The target is dynein light chain from jawed vertebrates (Gnathostomata), a small protein known for binding partner peptides along the edge of a beta sheet. The site addressed here comprises a strand edge, the adjoining sheet face and a neighbouring helix.

Target sequence: MASPLGIPVIIGGYHASVTMSDRKAVIKNADMSEDMQQDAVDCATQAMEKYNIEKDIAAYIKKEFDKKYNPTWHCIVGRNFGSYVTHETKHFIYFYLGQVAILLFKSG

Starting sequence of the 94-residue minibinder: SEQEEDLSEIKDEIEEGLIPIFIRYRMKGEERRIRMELIAKGLSEEEIYNIFLQLVDSFEDDLIEILRISVYFIMDGRLYSFVRDKNGNIFIYQ

The two are predicted to dock like this:
Amino acid sequence: MASPLGIPVIIGGYHASVTMSDRKAVIKNADMSEDMQQDAVDCATQAMEKYNIEKDIAAYIKKEFDKKYNPTWHCIVGRNFGSYVTHETKHFIYFYLGQVAILLFKSG
Amino acid sequence: SEQEEDLSEIKDEIEEGLIPIFIRYRMKGEERRIRMELIAKGLSEEEIYNIFLQLVDSFEDDLIEILRISVYFIMDGRLYSFVRDKNGNIFIYQ
């Protein structure tokens, strides 16, 4: 998973050396490079350290990805929406960070 | 003209526990469409509205002209949608 980025991953299964204060990242579906996937997780982590409201978290992630990977990105943050099927998008990731679900994708 | 909002398919998807979402927008002079389905695992109308508002906010971008964003749901057996139209109006459509 993200072992080159300092997050421990144990070979032979998903296991992270995380404390109760750390949020567990689970990538459910992705169509983007592994580096970009890790950036999404890191960016979401930063957003959740700054903001408590899902709308503000989503806006932060979108804006950071627009800066780094060019416009135009879109982000949805929620606690109770599950996996999804999407059509006609470019680059996407759907992941959990703790109990928070995050969908991030690029239009055109 | 090529609106892919087939109401029969939408109702079937919602009965299967999905939230059908349709987005029409223009970017760089080209009309584009996104169709997605999220899993609604017991989401309330307010939670669905929050998702709708996040989509609207996300598509409010200098590079994008929103033509229509629709998020469908069923309440009391009737099909509704939250809509943001091209003029910026937000309403519930049945």

At the start, binder strand 2 pairs with the target's backbone between G82 and V85, while binder helix 2 lies across the target's H74, I76 and F105. All structures and binding effects are computed rather than measured, and reflect how a predictive model judges the interface.

## Step 1: position 59

The swap is F to L at position 59, in binder helix 2, where the ring rests against target H74 and F105. The variant is predicted to be a weaker binder than the starting design, which remains the current lead. L59 keeps the H74 contact but no longer reaches F105, suggesting that leucine covers this surface less well.

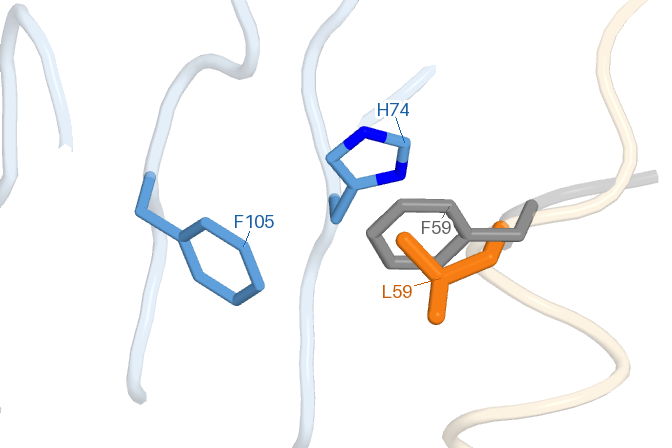
F to L at position 59, with the old side chain gray, the new one orange, and target H74 and F105 blue. The close-ups each come from a single predicted structure, whose polar contacts are dashed; some don't hold up in repeat predictions, and the text doesn't count them.

## Step 2: positions 39 and 55

This step combines I to T at position 39 with L to M at position 55. In strand 2, I39 pairs with the backbone of target G82 and S83; in helix 2, L55 touches target I76. Predicted binding decreases, and both swaps are dropped. M55 adds contact with target F105, but T39 loses the backbone hydrogen bonds. The lost pairing is a plausible cause, although the swaps are not separated.

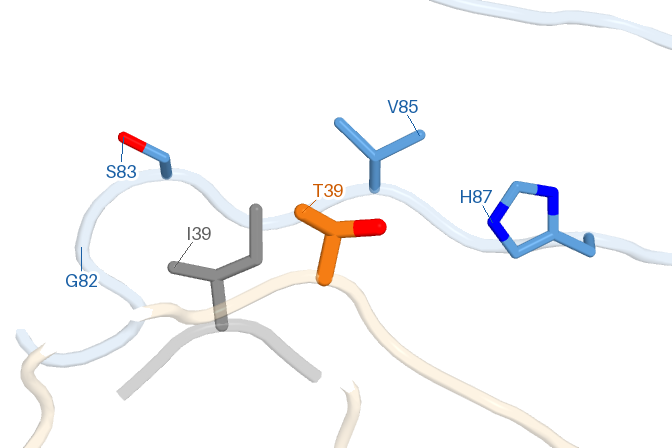
I to T at position 39, with target G82, S83, V85 and H87.

## Step 3: position 58

S to D at position 58 replaces a helix 2 serine that sits against target H74 and hydrogen bonds to it. The computed comparison strongly favors the current lead, so serine stays. The variant cannot be placed reliably on the target, leaving its contacts unknown. A larger, charged group may not fit this close approach.

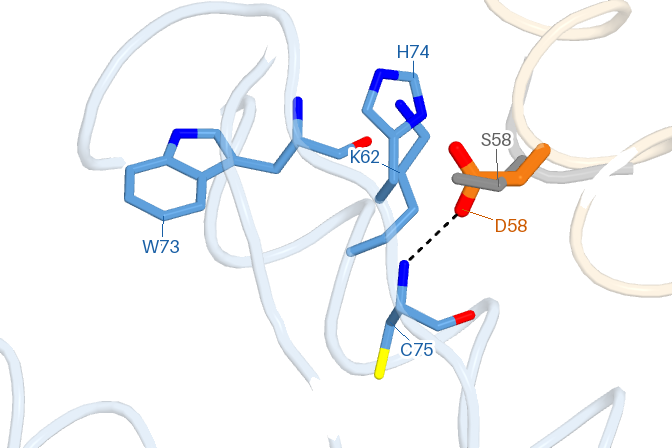
S to D at position 58, with target K62, W73, H74 and C75.

## Step 4: position 27

M to I at position 27 alters a strand 1 residue that only grazes target T72, S107 and G108. In this binder, the swap reduces predicted binding and is discarded. I27 has no consistent target contact, but such a marginal loss does not clearly explain the result.

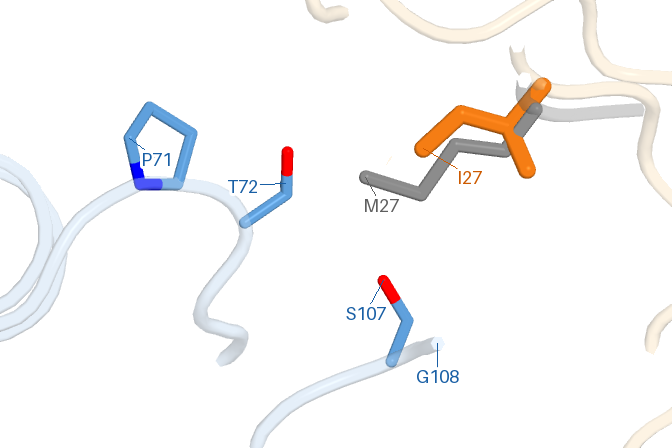
M to I at position 27, with target P71, T72, S107 and G108.

## Step 5: position 62

D to S at position 62 changes a residue at the end of helix 2 that has no stable target contact. The swap strengthens modelled binding, and the variant becomes the current lead. Binder S62 hydrogen bonds to target K62, while binder D61 loses both its salt bridge to that lysine and its proximity to the like-charged target D66. Binder R35 also engages target T86 and H87, and binder L55 reaches target F105. The new hydrogen bond and reduced repulsion may both contribute.

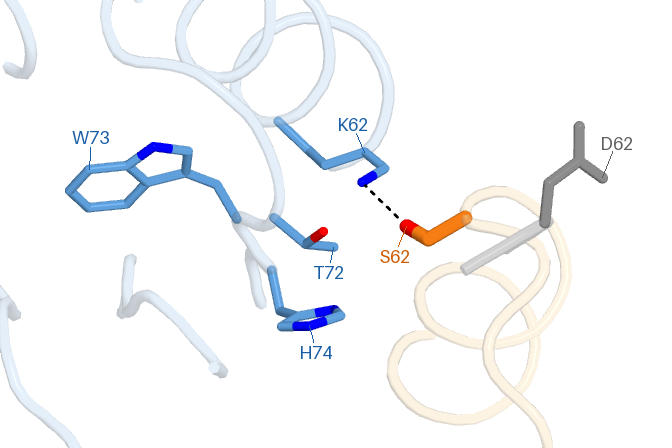
D to S at position 62, with the old binder overlaid on the new pose beside target K62, T72, W73 and H74.

## Step 6: positions 55 and 59

L to M at position 55 accompanies F to L at position 59. In the current lead, L55 touches target I76 and F105, and F59 touches target H74. With both introduced, predicted affinity falls sharply, and neither is kept. No dependable bound structure emerges. Reshaping adjacent turns of helix 2 may disrupt its hydrophobic fit, but each swap's share is unknown.

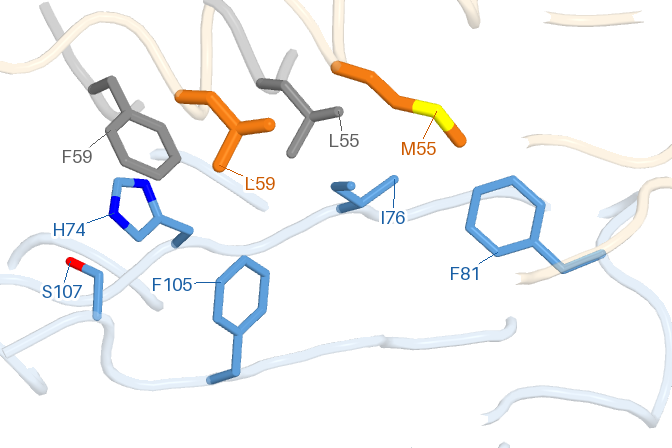
L to M at position 55 and F to L at position 59, with target H74, I76, F81, F105 and S107.

## Step 7: positions 54 and 59

The swaps are Q to E at position 54 and F to M at position 59, both in helix 2. Q54 lies against target K55, I76 and V77 and hydrogen bonds to the V77 backbone; F59 meets target H74. The variant is expected to be a much weaker binder and is set aside. E54 keeps the hydrogen bond but packs only against I76, while M59 still meets H74. Binder I34, R35 and N50 also lose contacts. Either the added charge or the missing ring could be responsible.

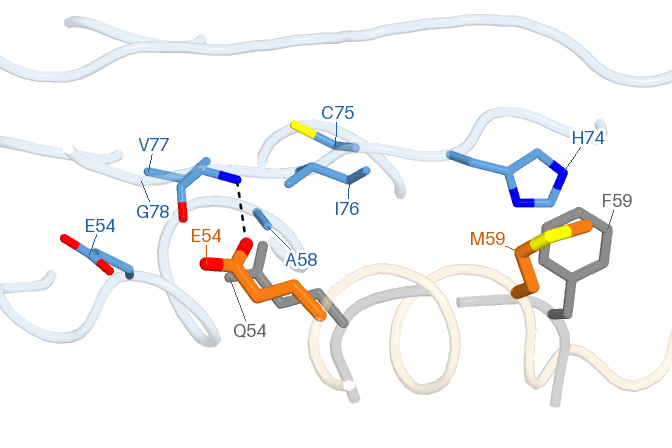
Q to E at position 54 and F to M at position 59, with target E54, A58 and H74 through G78.

## Step 8: positions 35 and 38

Strand 2 receives R to H at position 35 and L to A at position 38. R35 hydrogen bonds through its backbone to target T86 and leans on H87; L38 only brushes target F81, G82, S83 and L103. Predicted binding shows essentially no change, and the current lead is retained. H35 reproduces the arginine's contacts, whereas A38 has no persistent contact. Neither original side chain appears essential.

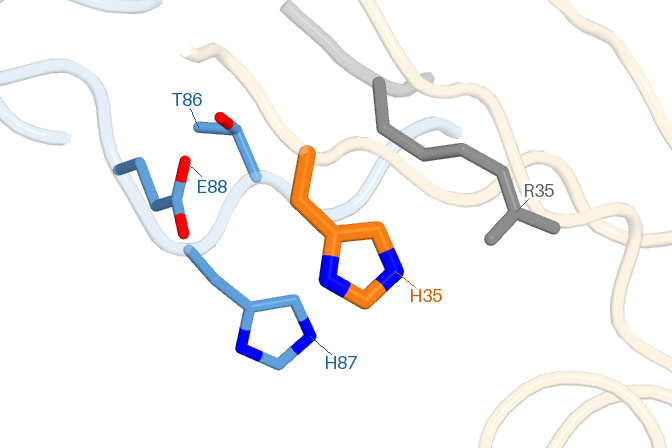
R to H at position 35, with target T86, H87 and E88.

## Step 9: position 63

L to Y at position 63 affects the loop after helix 2, where leucine makes no lasting target contact. The predicted advantage goes to the current lead, which stays. Y63 settles against target P71, but the binder loses its S62 hydrogen bond to target K62, along with packing by R35 and L55. Accommodating the ring may displace more useful interactions.

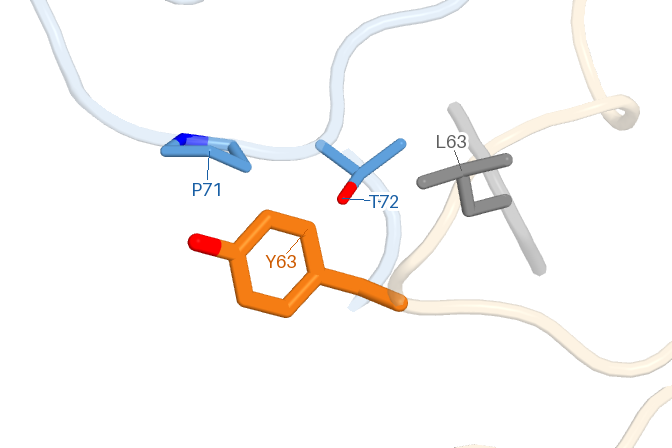
L to Y at position 63, with the old binder overlaid on the new pose beside target P71 and T72.

## Step 10: position 39

I to D at position 39 replaces a strand 2 residue that now touches target G82 and pairs with its backbone. In this binder, the swap boosts predicted binding and is carried forward. D39 keeps those contacts and extends the backbone pairing to target S83. Together with the pairing lost by threonine in step 2, this suggests that strand alignment matters more here than hydrophobic bulk.

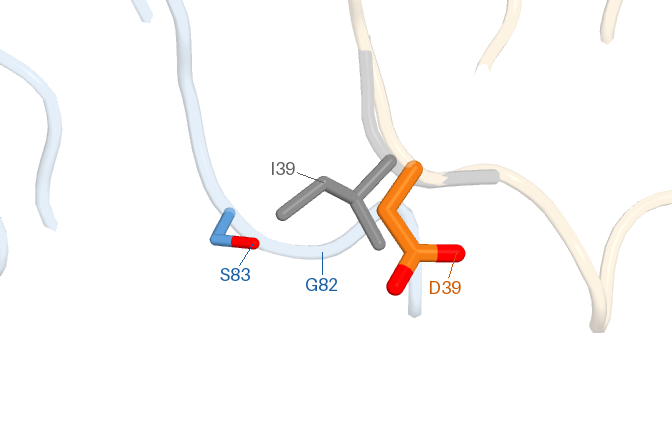
I to D at position 39, with target G82 and S83.

## Step 11: positions 37 and 61

E to L at position 37 comes with D to E at position 61. In the current lead, E37 in strand 2 skims target S83, Y84 and V85, and D61 in helix 2 has no regular target partner. The pair strengthens computed binding, and both swaps join the current lead. L37 skims the same residues, while E61 lightly touches target K63. These contacts do not explain the gain, and neither swap can be credited alone.

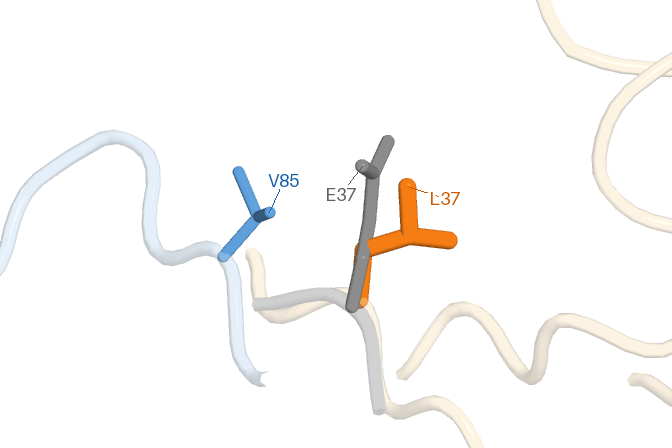
E to L at position 37, with target V85.

## Step 12: position 58

S to T at position 58 adds a methyl group to the helix 2 residue that touches and hydrogen bonds to target H74. With threonine introduced, predicted affinity falls steeply, so serine remains. T58 preserves both interactions, but binder I34, G42 and Q54 lose contacts with target T89, R79 and K55, respectively. As with aspartate, the extra bulk may be hard to accommodate.

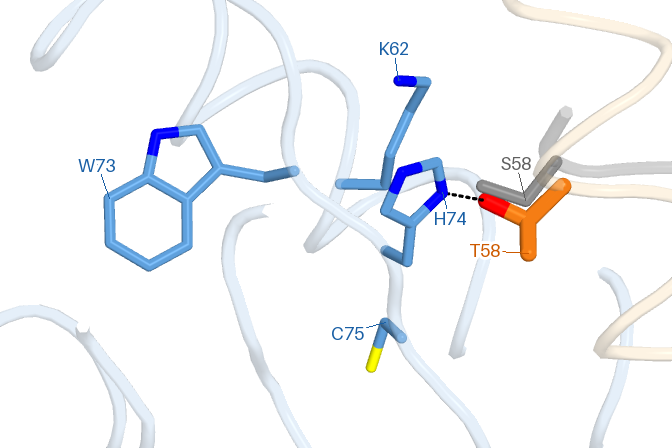
S to T at position 58, with target K62, W73, H74 and C75.

## Step 13: position 62

S to T at position 62 modifies the helix 2 serine that hydrogen bonds to target K62. The variant is modelled as a far weaker binder and is not adopted. T62 rests against target T72 and loses the lysine bond, and binder R35 loses its bond to target T86. The branched side chain probably orients its hydroxyl less suitably.

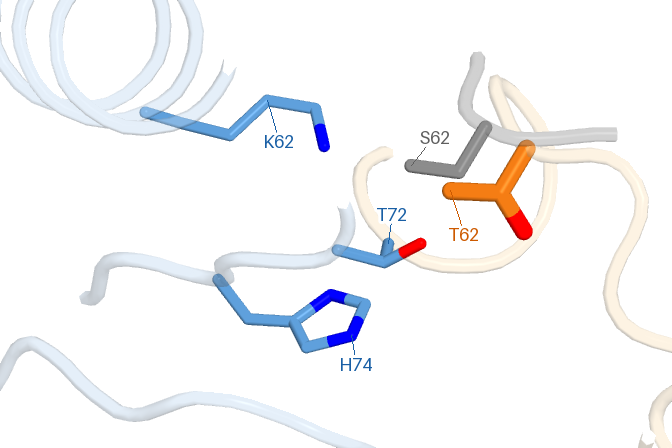
S to T at position 62, with target K62, T72 and H74.

## Step 14: positions 25 and 32

Y to L at position 25, in strand 1, is paired with R to Q at position 32, in strand 2. Y25 hydrogen bonds to the backbone of target G108, which R32 only grazes. Predicted binding shows a large decrease, and both swaps are rejected. Q32 now bonds to G108, L25 scarcely reaches target S107, and binder R35 and G42 lose backbone hydrogen bonds. Removing either the ring or a positive charge near the target's C terminus could account for the decline.

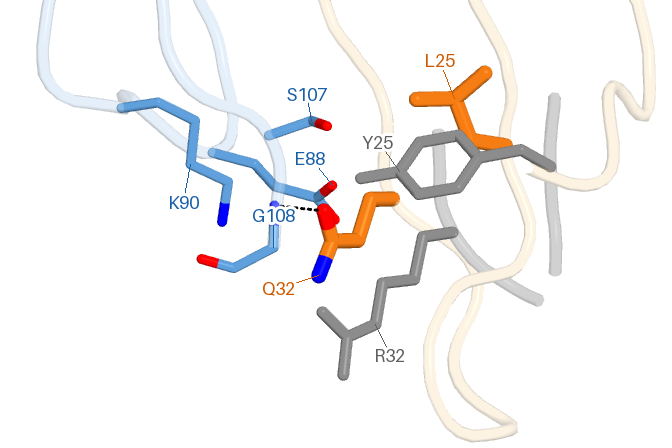
Y to L at position 25 and R to Q at position 32, with target E88, K90, S107 and G108.

## Step 15: positions 47 and 59

Helix 2 receives E to P at position 47 and F to L at position 59. E47 lies against target R79 in a salt bridge, and F59 contacts target H74. The prediction heavily favors the current lead, which is kept. L59 still meets H74, but P47 loses R79, and binder G42 and N50 lose hydrogen bonds. Proline removes the charge and may distort the helix, possibly compounding the leucine penalty of step 1.

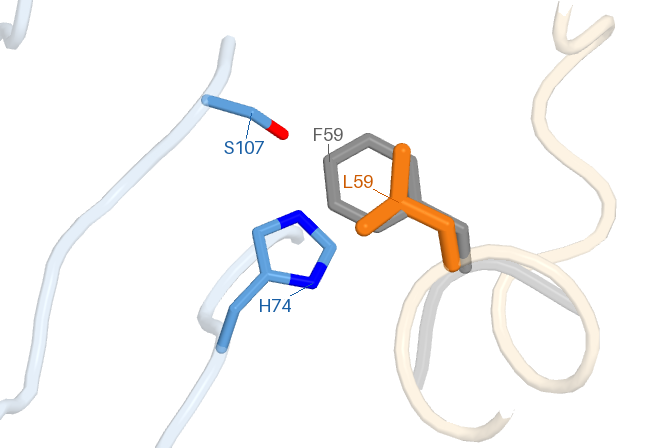
F to L at position 59, with target H74 and S107.

## Step 16: position 25

Y to F at position 25 removes the hydroxyl from the strand 1 residue bonded to target G108. The swap leaves predicted binding about unchanged, and tyrosine is retained. F25 gives up the hydrogen bond and lies against target S107, suggesting that the bond is dispensable when an aromatic ring remains.

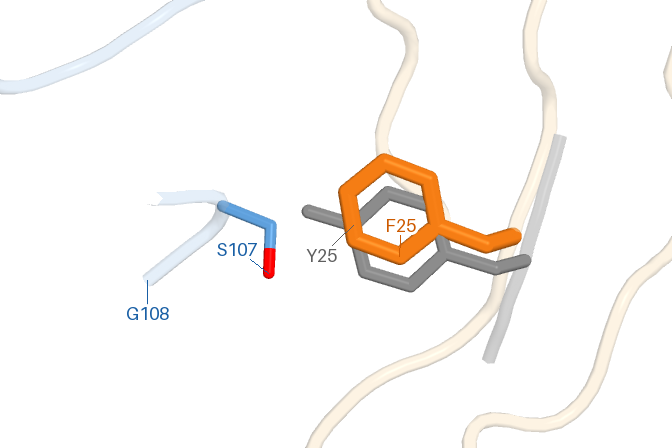
Y to F at position 25, with target S107 and G108.

## Final design

The best design comes from step 11 and is predicted to bind far better than the start. It carries E to L at position 37, I to D at position 39, D to E at position 61 and D to S at position 62.

Final sequence: SEQEEDLSEIKDEIEEGLIPIFIRYRMKGEERRIRMLLDAKGLSEEEIYNIFLQLVDSFEESLIEILRISVYFIMDGRLYSFVRDKNGNIFIYQ

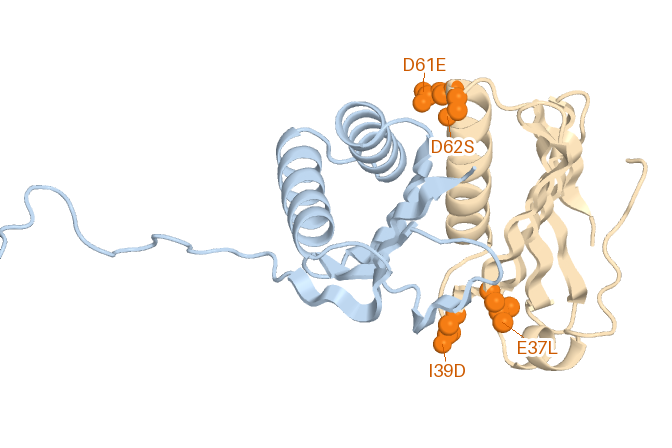
The final complex, with the target pale blue, the binder pale orange and side chains that differ from the start as orange spheres.

## What the predictions favor

The predictions favor a binder helix seated closely on the target's sheet. Hydrophobic binder residues I51, L55 and F59 cover target I76, F105 and H74, with the ring preferred at position 59. Small, unbranched serines at binder positions 58 and 62 hydrogen bond to target H74 and K62. Binder E47, N50 and Q54 add polar links to target R79, E54 and V77, though none is tested alone.

Along the strand edge, backbone hydrogen bonds from binder positions 35, 39 and 42 accompany the better predictions, and aspartate is favored over isoleucine at 39. Binder I34 and M36 supply hydrophobic packing against target F105. Binder position 25 accepts tyrosine or phenylalanine, and L37 and E61 are favored as a pair.

The predictions argue against enlarging either serine, or placing leucine at binder position 59, isoleucine at 27 or tyrosine at 63. Proline at 47, glutamate at 54, methionine at 55 and leucine at 25 are also suspect, but appear only in paired swaps.